# Reshaping a minibinder against a DUF6894 protein

Our target was a DUF6894 domain-containing protein from Alphaproteobacteria. Its site centered on a helix bearing both hydrophobic and charged side chains, and extended onto neighboring strands, loops and a second helical segment.

The target's sequence: MPRFYLHLCDSGDFLKDDEGSELTDAAVARQTAISEARSIMASDLRTGTLDLSAFIEVDDENRKYLFTVHFADAIKVKGGDLRATGGGREGQTLQ

The starting binder, 65 residues with three helices: SLYRRYLRRKGRKPGNNEEELAEAYRNLQAFVEAGKITEEQAASLYEIAVEVMEREAEEAEEEEQ

A model of the two together, with the target as the first chain:
């Protein structure tokens, strides 16, 4: 299975993923990043913080950038329905 | 996982109890009152907090088996 790298970028901090994860494809990697973002926000809420400007950068197995998952967009996803699932290019085009 | 590394970075443990959910709810209300988020965003984040709590509770049970 291909390996993907999920890096967290938040206010003044960068948590690099040097190990990566074996995931079926880029669609699964995007869902994984959304799940990770949601978990992080849930944890922050318990301590009274919330940073919607944070995001996760996903790199492919060749360490090349694929896409970004913004925390603000991750909170809008319900029941696995993603506004960007069919497009998958927003991080490549304008950001 | 990225979440688990984040928790270690912050010195936190996974949350899996109702007291922590109640704290999240109060914090969300405060954020709405302060104008930091909308009521719609707060509702979505509360649902997320519930889902994460349930998932972590299930994971904790599986690890004990």
């Amino acid at each position: 299975m291909p390996r993907f790298y999920l890096h967290l970028c938040d206010s003044g901090d960068f948590l690099k993923d040097d190990e990566g994860s074996e995931l079926t494809d880029a669609a699964v990697a995007r869902q994984t990043a959304i799940s990770e973002a949601r978990s992080i926000m849930a944890s922050d809420l318990r301590t009274g913080t919330l940073d919607l400007s944070a995001f996760i950068e996903v790199d492919d197995e060749n360490r090349k950038y694929l896409f970004t998952v913004h925390f603000a967009d991750a909170i809008k996803v319900k029941g696995g329905d993603l506004r960007a699932t069919g497009g998958g290019r927003e991080g490549q085009t304008l950001q | 996982s990225l979440y688990r590394r984040y928790l270690r970075r912050k010195g936190r443990k996974p949350g899996n109890n109702e007291e922590e959910l109640a704290e999240a709810y109060r914090n969300l209300q405060a954020f709405v009152e302060a104008g930091k988020i909308t009521e719609e965003q707060a509702a979505s984040l509360y649902e997320i907090a519930v889902e994460v709590m349930e998932r972590e509770a299930e994971e904790a049970e599986e690890e004990e088996q």

Every structure and binding change we will discuss was computed, and none was observed experimentally. At each step, substitutions were made in the best design so far and judged against it.

## 1. I37Y

We began with I37Y, which was predicted to weaken binding. This loop isoleucine had only grazed target L50 and L52. Tyrosine lay against both and hydrogen-bonded to the L50 backbone, but binder N27 and F31 lost packing along target G48 to L50. Making room for the ring may have cost more than it gained, and isoleucine stayed.

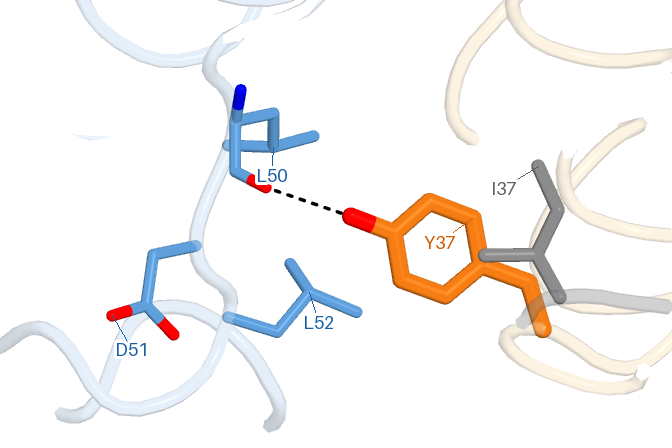
I37Y beside target L50, D51 and L52, with the old side chain in gray, the new one in orange and target residues in blue. The close-ups each come from a single predicted structure, whose polar contacts are dashed; the description keeps to bonds found in a majority of the models.

## 2. S44A

With S44A, predicted affinity was essentially unchanged. Serine and alanine alike just brushed target I75 from the third helix, so the hydroxyl seemed to contribute little. We continued with the starting design.

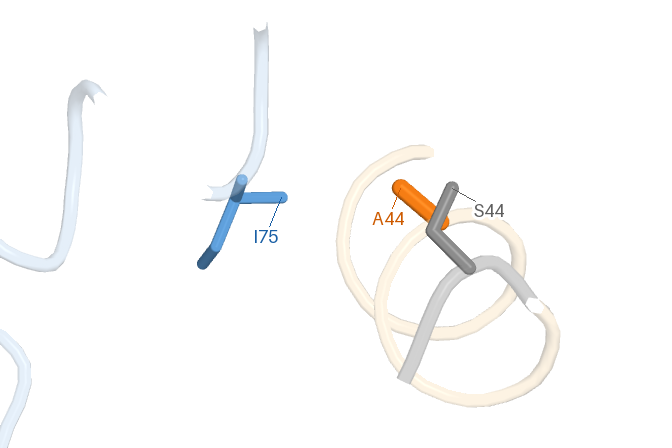
S44A next to target I75.

## 3. R12L and A24I

The pair R12L and A24I was disfavored by the calculation and dropped. In the binder's first loop, R12 had hydrogen-bonded to target S43 and T47 and formed a salt bridge with D44, whereas leucine scarcely reached S43. On the second helix, I24 kept alanine's contact with target L45 and added R46, which apparently did not make up the loss.

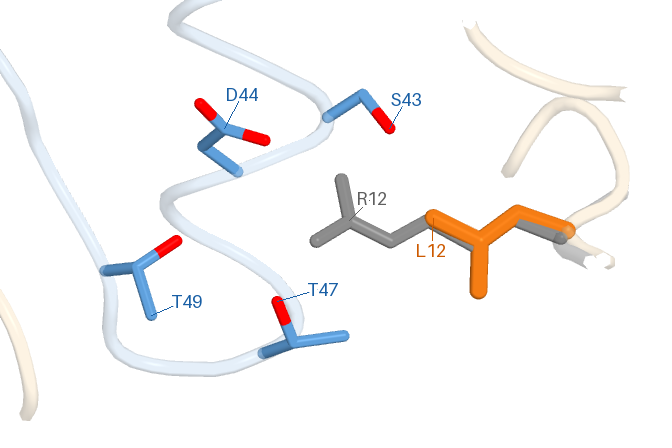
R12L with target S43, D44, T47 and T49.

## 4. L2I, K13D, A24I and V52N

A design carrying L2I, K13D, A24I and V52N was predicted to bind worse. On the first helix, I2 gained target H7 but gave up leucine's contacts with L6, L15 and I56. Binder D13 and N52 added hydrogen bonds to target R46 and S39 respectively, and I24 again reached R46. A poorer hydrophobic fit at position 2 was one plausible cause, though nothing isolated it. None of the four was kept.

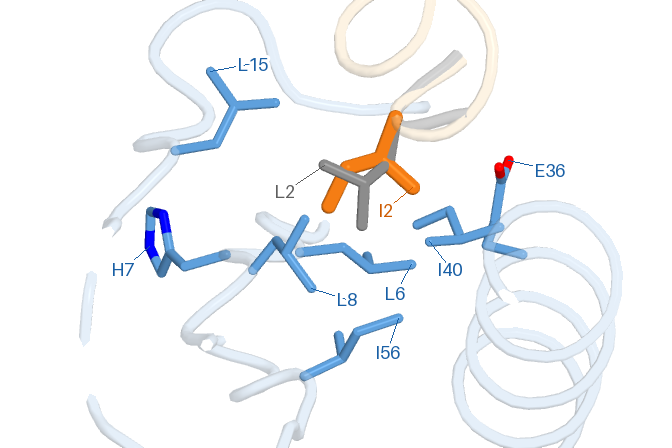
L2I among target L6, H7, L8, L15, E36 and I56.

## 5. K13R and E56D

Next came K13R and E56D, and the predicted effect was positive. Loop residue 13, previously at the fringe of target R46, now hydrogen-bonded to it through its own backbone. Position 56, on the third helix, made no lasting contact either way, and binder E51 lost its salt bridge to target R38. The new hydrogen bond may have helped, but the credit belonged to the pair, which gave us a new best design so far.

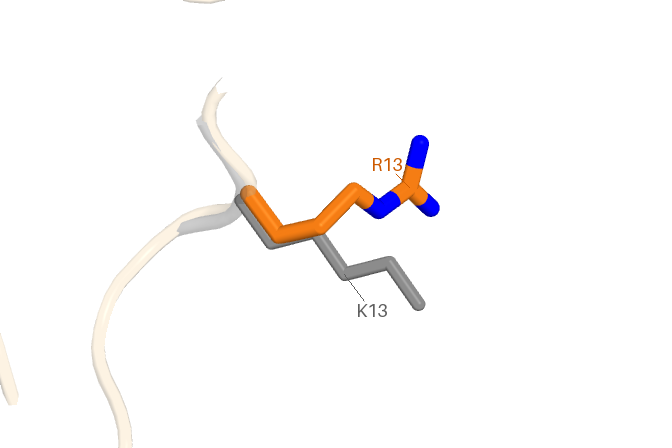
K13R, with no target residue near enough to be drawn.

## 6. R55E

Predicted affinity was lower with R55E. Arginine had reached from the third helix to hydrogen-bond with target S39, while glutamate found no steady partner. That suggested a use for a long hydrogen-bond donor here, and R55 remained.

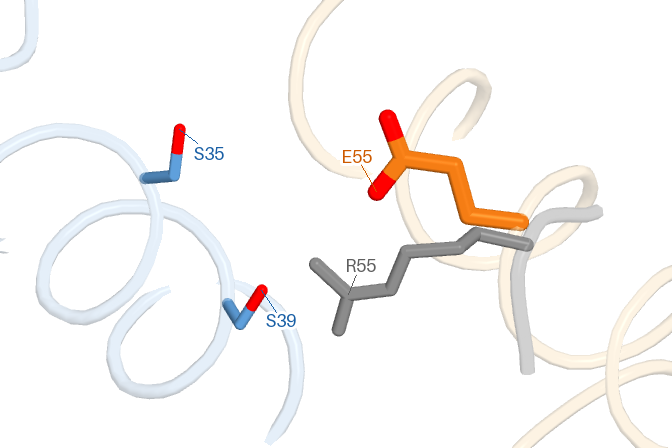
R55E near target S35 and S39.

## 7. Y3M and N27L

Together, Y3M and N27L were predicted to weaken binding greatly, and both were discarded. The variant could not be placed reliably on the target, leaving us only the old contacts to reason from. Binder Y3 had rested on target S39 and I40, and binder N27 had hydrogen-bonded to the backbone of target L45. Removing the ring and the amide may have loosened the first two helices at once.

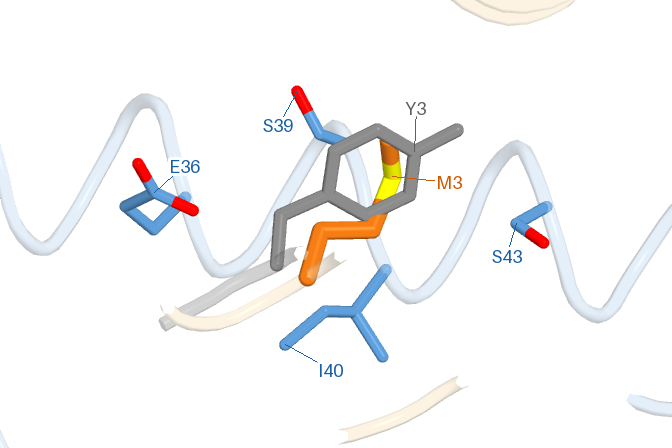
Y3M with target E36, S39, I40 and S43.

## 8. N16I

The calculation disfavored N16I, so it was set aside. Unlike asparagine, this loop isoleucine settled against target A42 and R46, and the backbone of binder G15 gained a hydrogen bond to R46. Binder R13 also came near that residue's positive charge, but the contacts did not clearly explain the result.

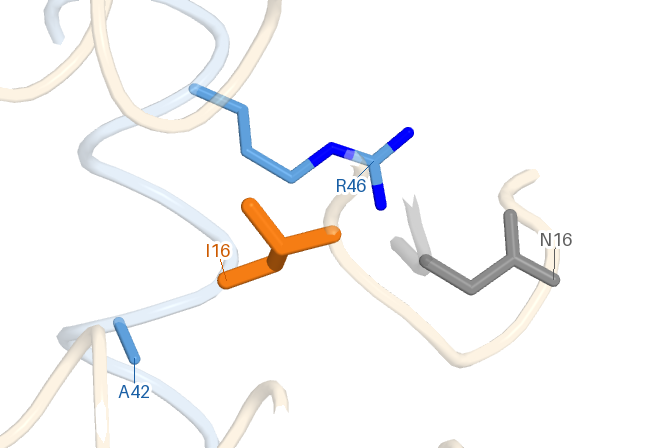
N16I beside target A42 and R46.

## 9. F31M and L45F

With F31M and L45F, the design was predicted to bind far worse. On the second helix, F31 had covered target L45, T49 and L50, and methionine retained only L50. On the third, F45 met the same hydrophobic residues as leucine had, while nearby binder Q41 slipped off target I75. Lost coverage or added bulk could have been responsible, and neither substitution survived.

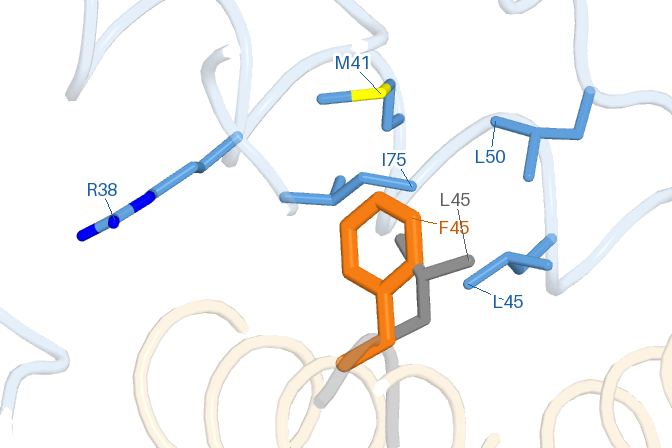
Binder L45F among target R38, M41, L45, L50 and I75.

## 10. P14F, N16I, A43E and S44A

This step combined P14F, N16I, A43E and S44A, and was predicted to strengthen binding. In the binder's loop, I16 rested on target A42 and G15 hydrogen-bonded to target R46, although binder R12 and R13 both sat near that like charge. F14 and E43 had no steady target contact, and A44 only skimmed target I75.

Since N16I alone had been disfavored, its companions evidently mattered. Perhaps replacing proline let the loop settle differently, though that was not tested separately. All four entered the best design so far.

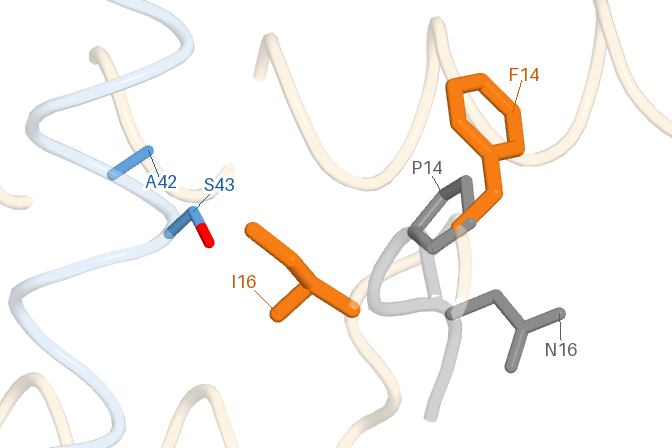
N16I and P14F with target A42 and S43.

## 11. R5I, R12G, R13H and F31V

Predicted affinity was much lower after R5I, R12G, R13H and F31V. Binder positions 5 and 12 lost their salt bridges to target D17 and D44, although I5 found target L15. H13 hardly met target R46, and the small V31 no longer covered target L45, T49 and L50. With losses so widespread, no single substitution could be blamed, and the set was dropped.

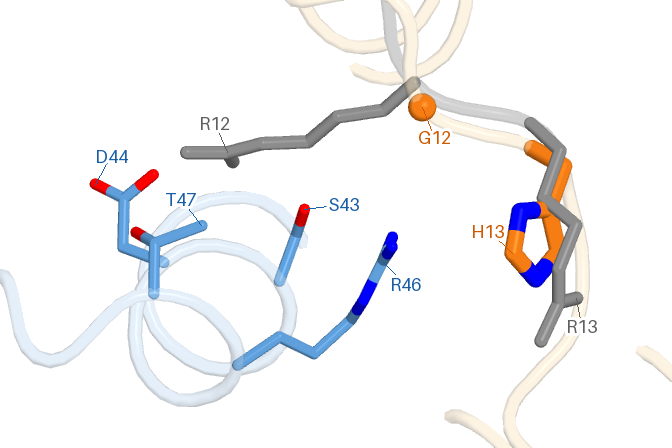
R12G and R13H near target S43, D44, R46 and T47.

## 12. Y6L and V52P

Y6L with V52P was strongly disfavored by the calculation and went no further. No dependable bound arrangement emerged. Binder Y6 had lain against target L8 and I40 while hydrogen-bonding to D44, a double role that leucine cannot fill. Binder V52 had fitted against target S39 and A42, and proline there may well have distorted the third helix.

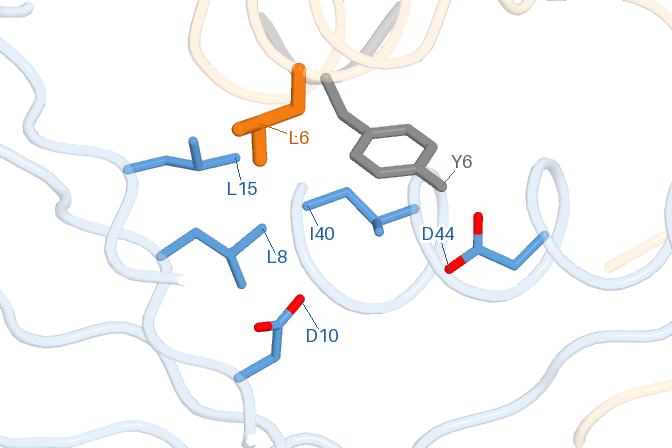
Y6L with target L8, D10, L15, I40 and D44.

## 13. L7A and Q41D

For L7A and Q41D, the predicted effect was strongly negative. Both positions were peripheral: binder residue 7 lost a glancing contact with target S43, and residue 41 traded one with target I75 for one with K76. These contacts did not explain so large a change. Aspartate tends to destabilize helices, so the binder's own fold may have suffered. Neither was retained.

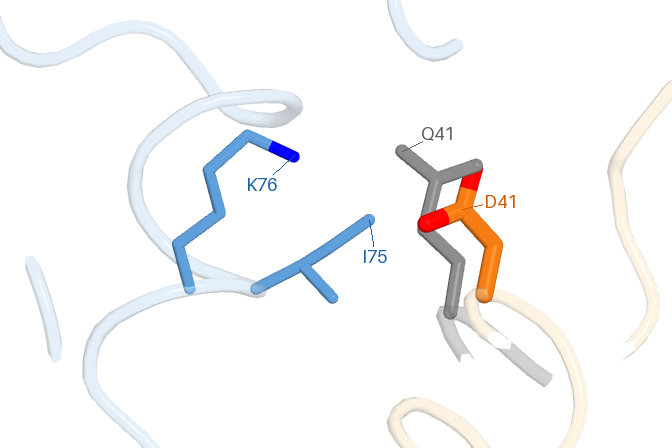
Q41D beside target I75 and K76.

## 14. R12M

The R12M variant was predicted to bind better and became the best design so far. Methionine gave up the salt bridge to target D44 and lay against S43, removing a positive charge from beside target R46. Meanwhile, binder Y3 gained a hydrogen bond to S43, and binder I16 reached R46.

Why had leucine fared differently in step 3? It came with A24I, in an earlier loop where R12 had not yet crowded target R46. Relief of repulsion may have mattered only in the remodelled loop, or unbranched methionine may simply have fitted better.

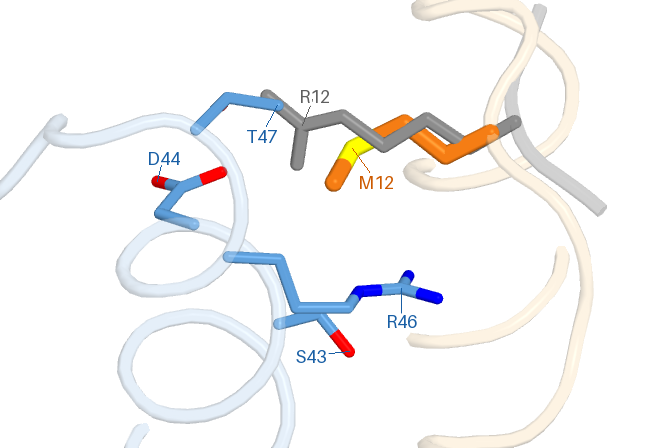
R12M with target S43, D44, R46 and T47.

## 15. A24I

On its own, A24I left predicted affinity about the same. Isoleucine again added target R46 to the contact with target L45, but binder F31 and I37 lost packing on target T49 and L50 respectively. Gains and losses seemed to cancel, and alanine stayed.

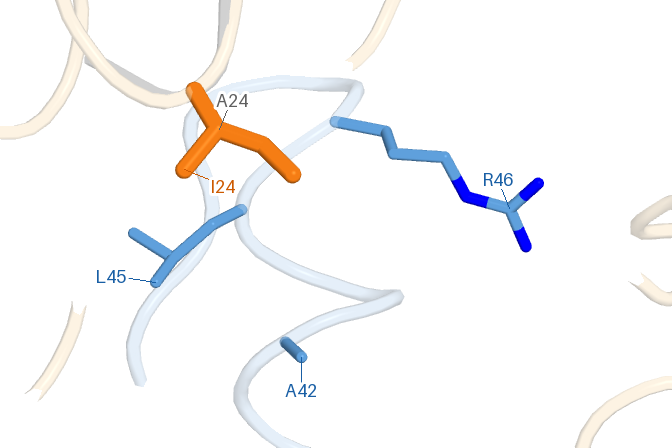
A24I near target A42, L45 and R46.

## 16. R5N, E23R, F31R and A49E

The set R5N, E23R, F31R and A49E was predicted to weaken binding sharply, and was rejected. Its placement on the target was too uncertain to read new contacts. Binder R5 had paired with target D17, and F31 had covered target L45 and L50, roles poorly suited to neutral asparagine and charged arginine respectively. The new charges at positions 23 and 49, previously near target R46 and A42, may have added to the cost.

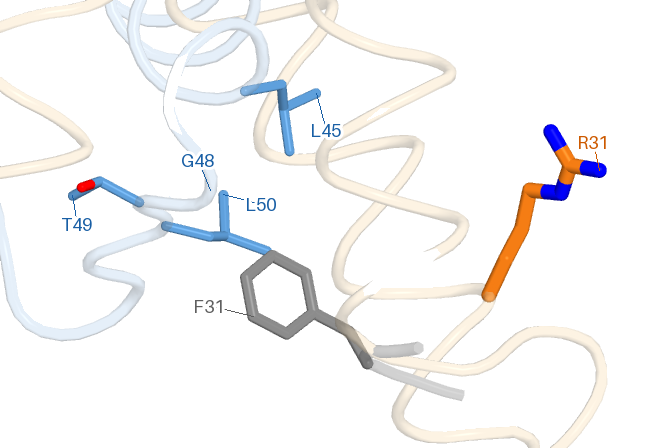
F31R, with the variant laid onto the earlier design's pose, beside target L45, G48, T49 and L50.

## 17. Y3R, R5K, Y6R and M12R

Y3R, R5K, Y6R and M12R gave a far lower predicted affinity, and none was adopted. Binder R12 regained its salt bridge to target D44, and R6 hydrogen-bonded to the backbone of target L6. However, the packing of both tyrosines vanished, K5 missed target D17, and binder L2 left target L8, L15 and E36. The first helix appeared to have lost its hydrophobic footing.

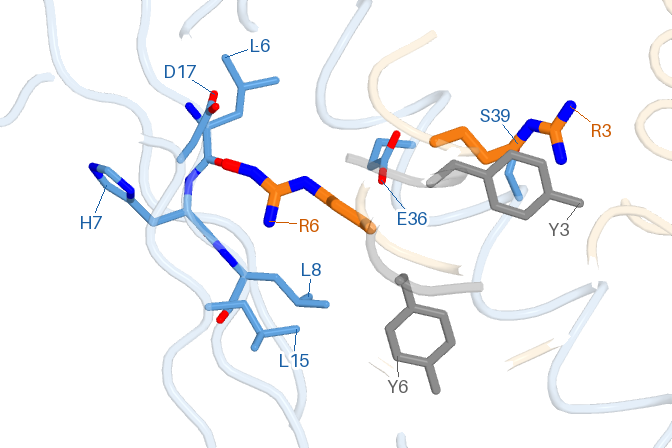
Y6R and Y3R with target L6, L8, L15, D17, E36 and S39.

## What the target asked of a binder

The best design overall came from step 14. It carried R12M, K13R, P14F, N16I, A43E, S44A and E56D, and was predicted to bind far better than the start.

Its sequence: SLYRRYLRRKGMRFGINEEELAEAYRNLQAFVEAGKITEEQAEALYEIAVEVMERDAEEAEEEEQ

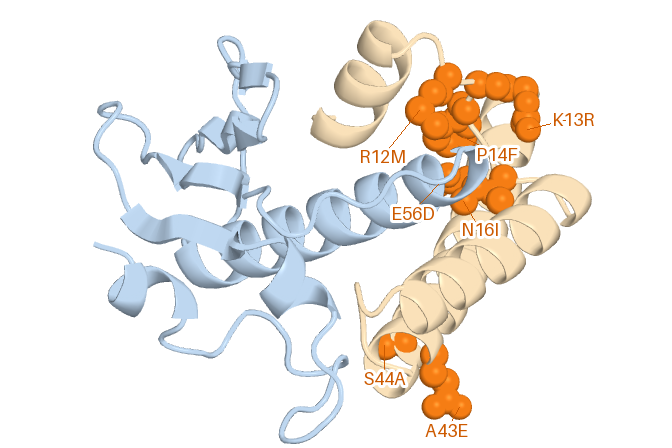
The final complex, with the target in pale blue, the binder in pale orange and side chains that differ from the start as orange spheres.

The predictions favored preserving the binder's helical contact faces. On the first helix, that meant hydrophobic L2 against the target's strands, aromatic Y3 and Y6 around target I40, and positive R5 facing target D17. On the second, it meant the ring of F31 over target L45 and L50, with the amide of N27 bonding to the backbone there. On the third, it meant aliphatic L45 and V52, and the donor R55 reaching target S39. Of these, only R55 was tested alone.

The predicted gains all included changes to the first loop, around target S43 and R46. There the calculation favored a flexible, uncharged M12 alongside R13, F14 and I16, although I16 was accepted only in combination. It disfavored tyrosine at position 37, glutamate at 55, and combinations that replaced the interface aromatics, put proline in the third helix or paired L7A with Q41D.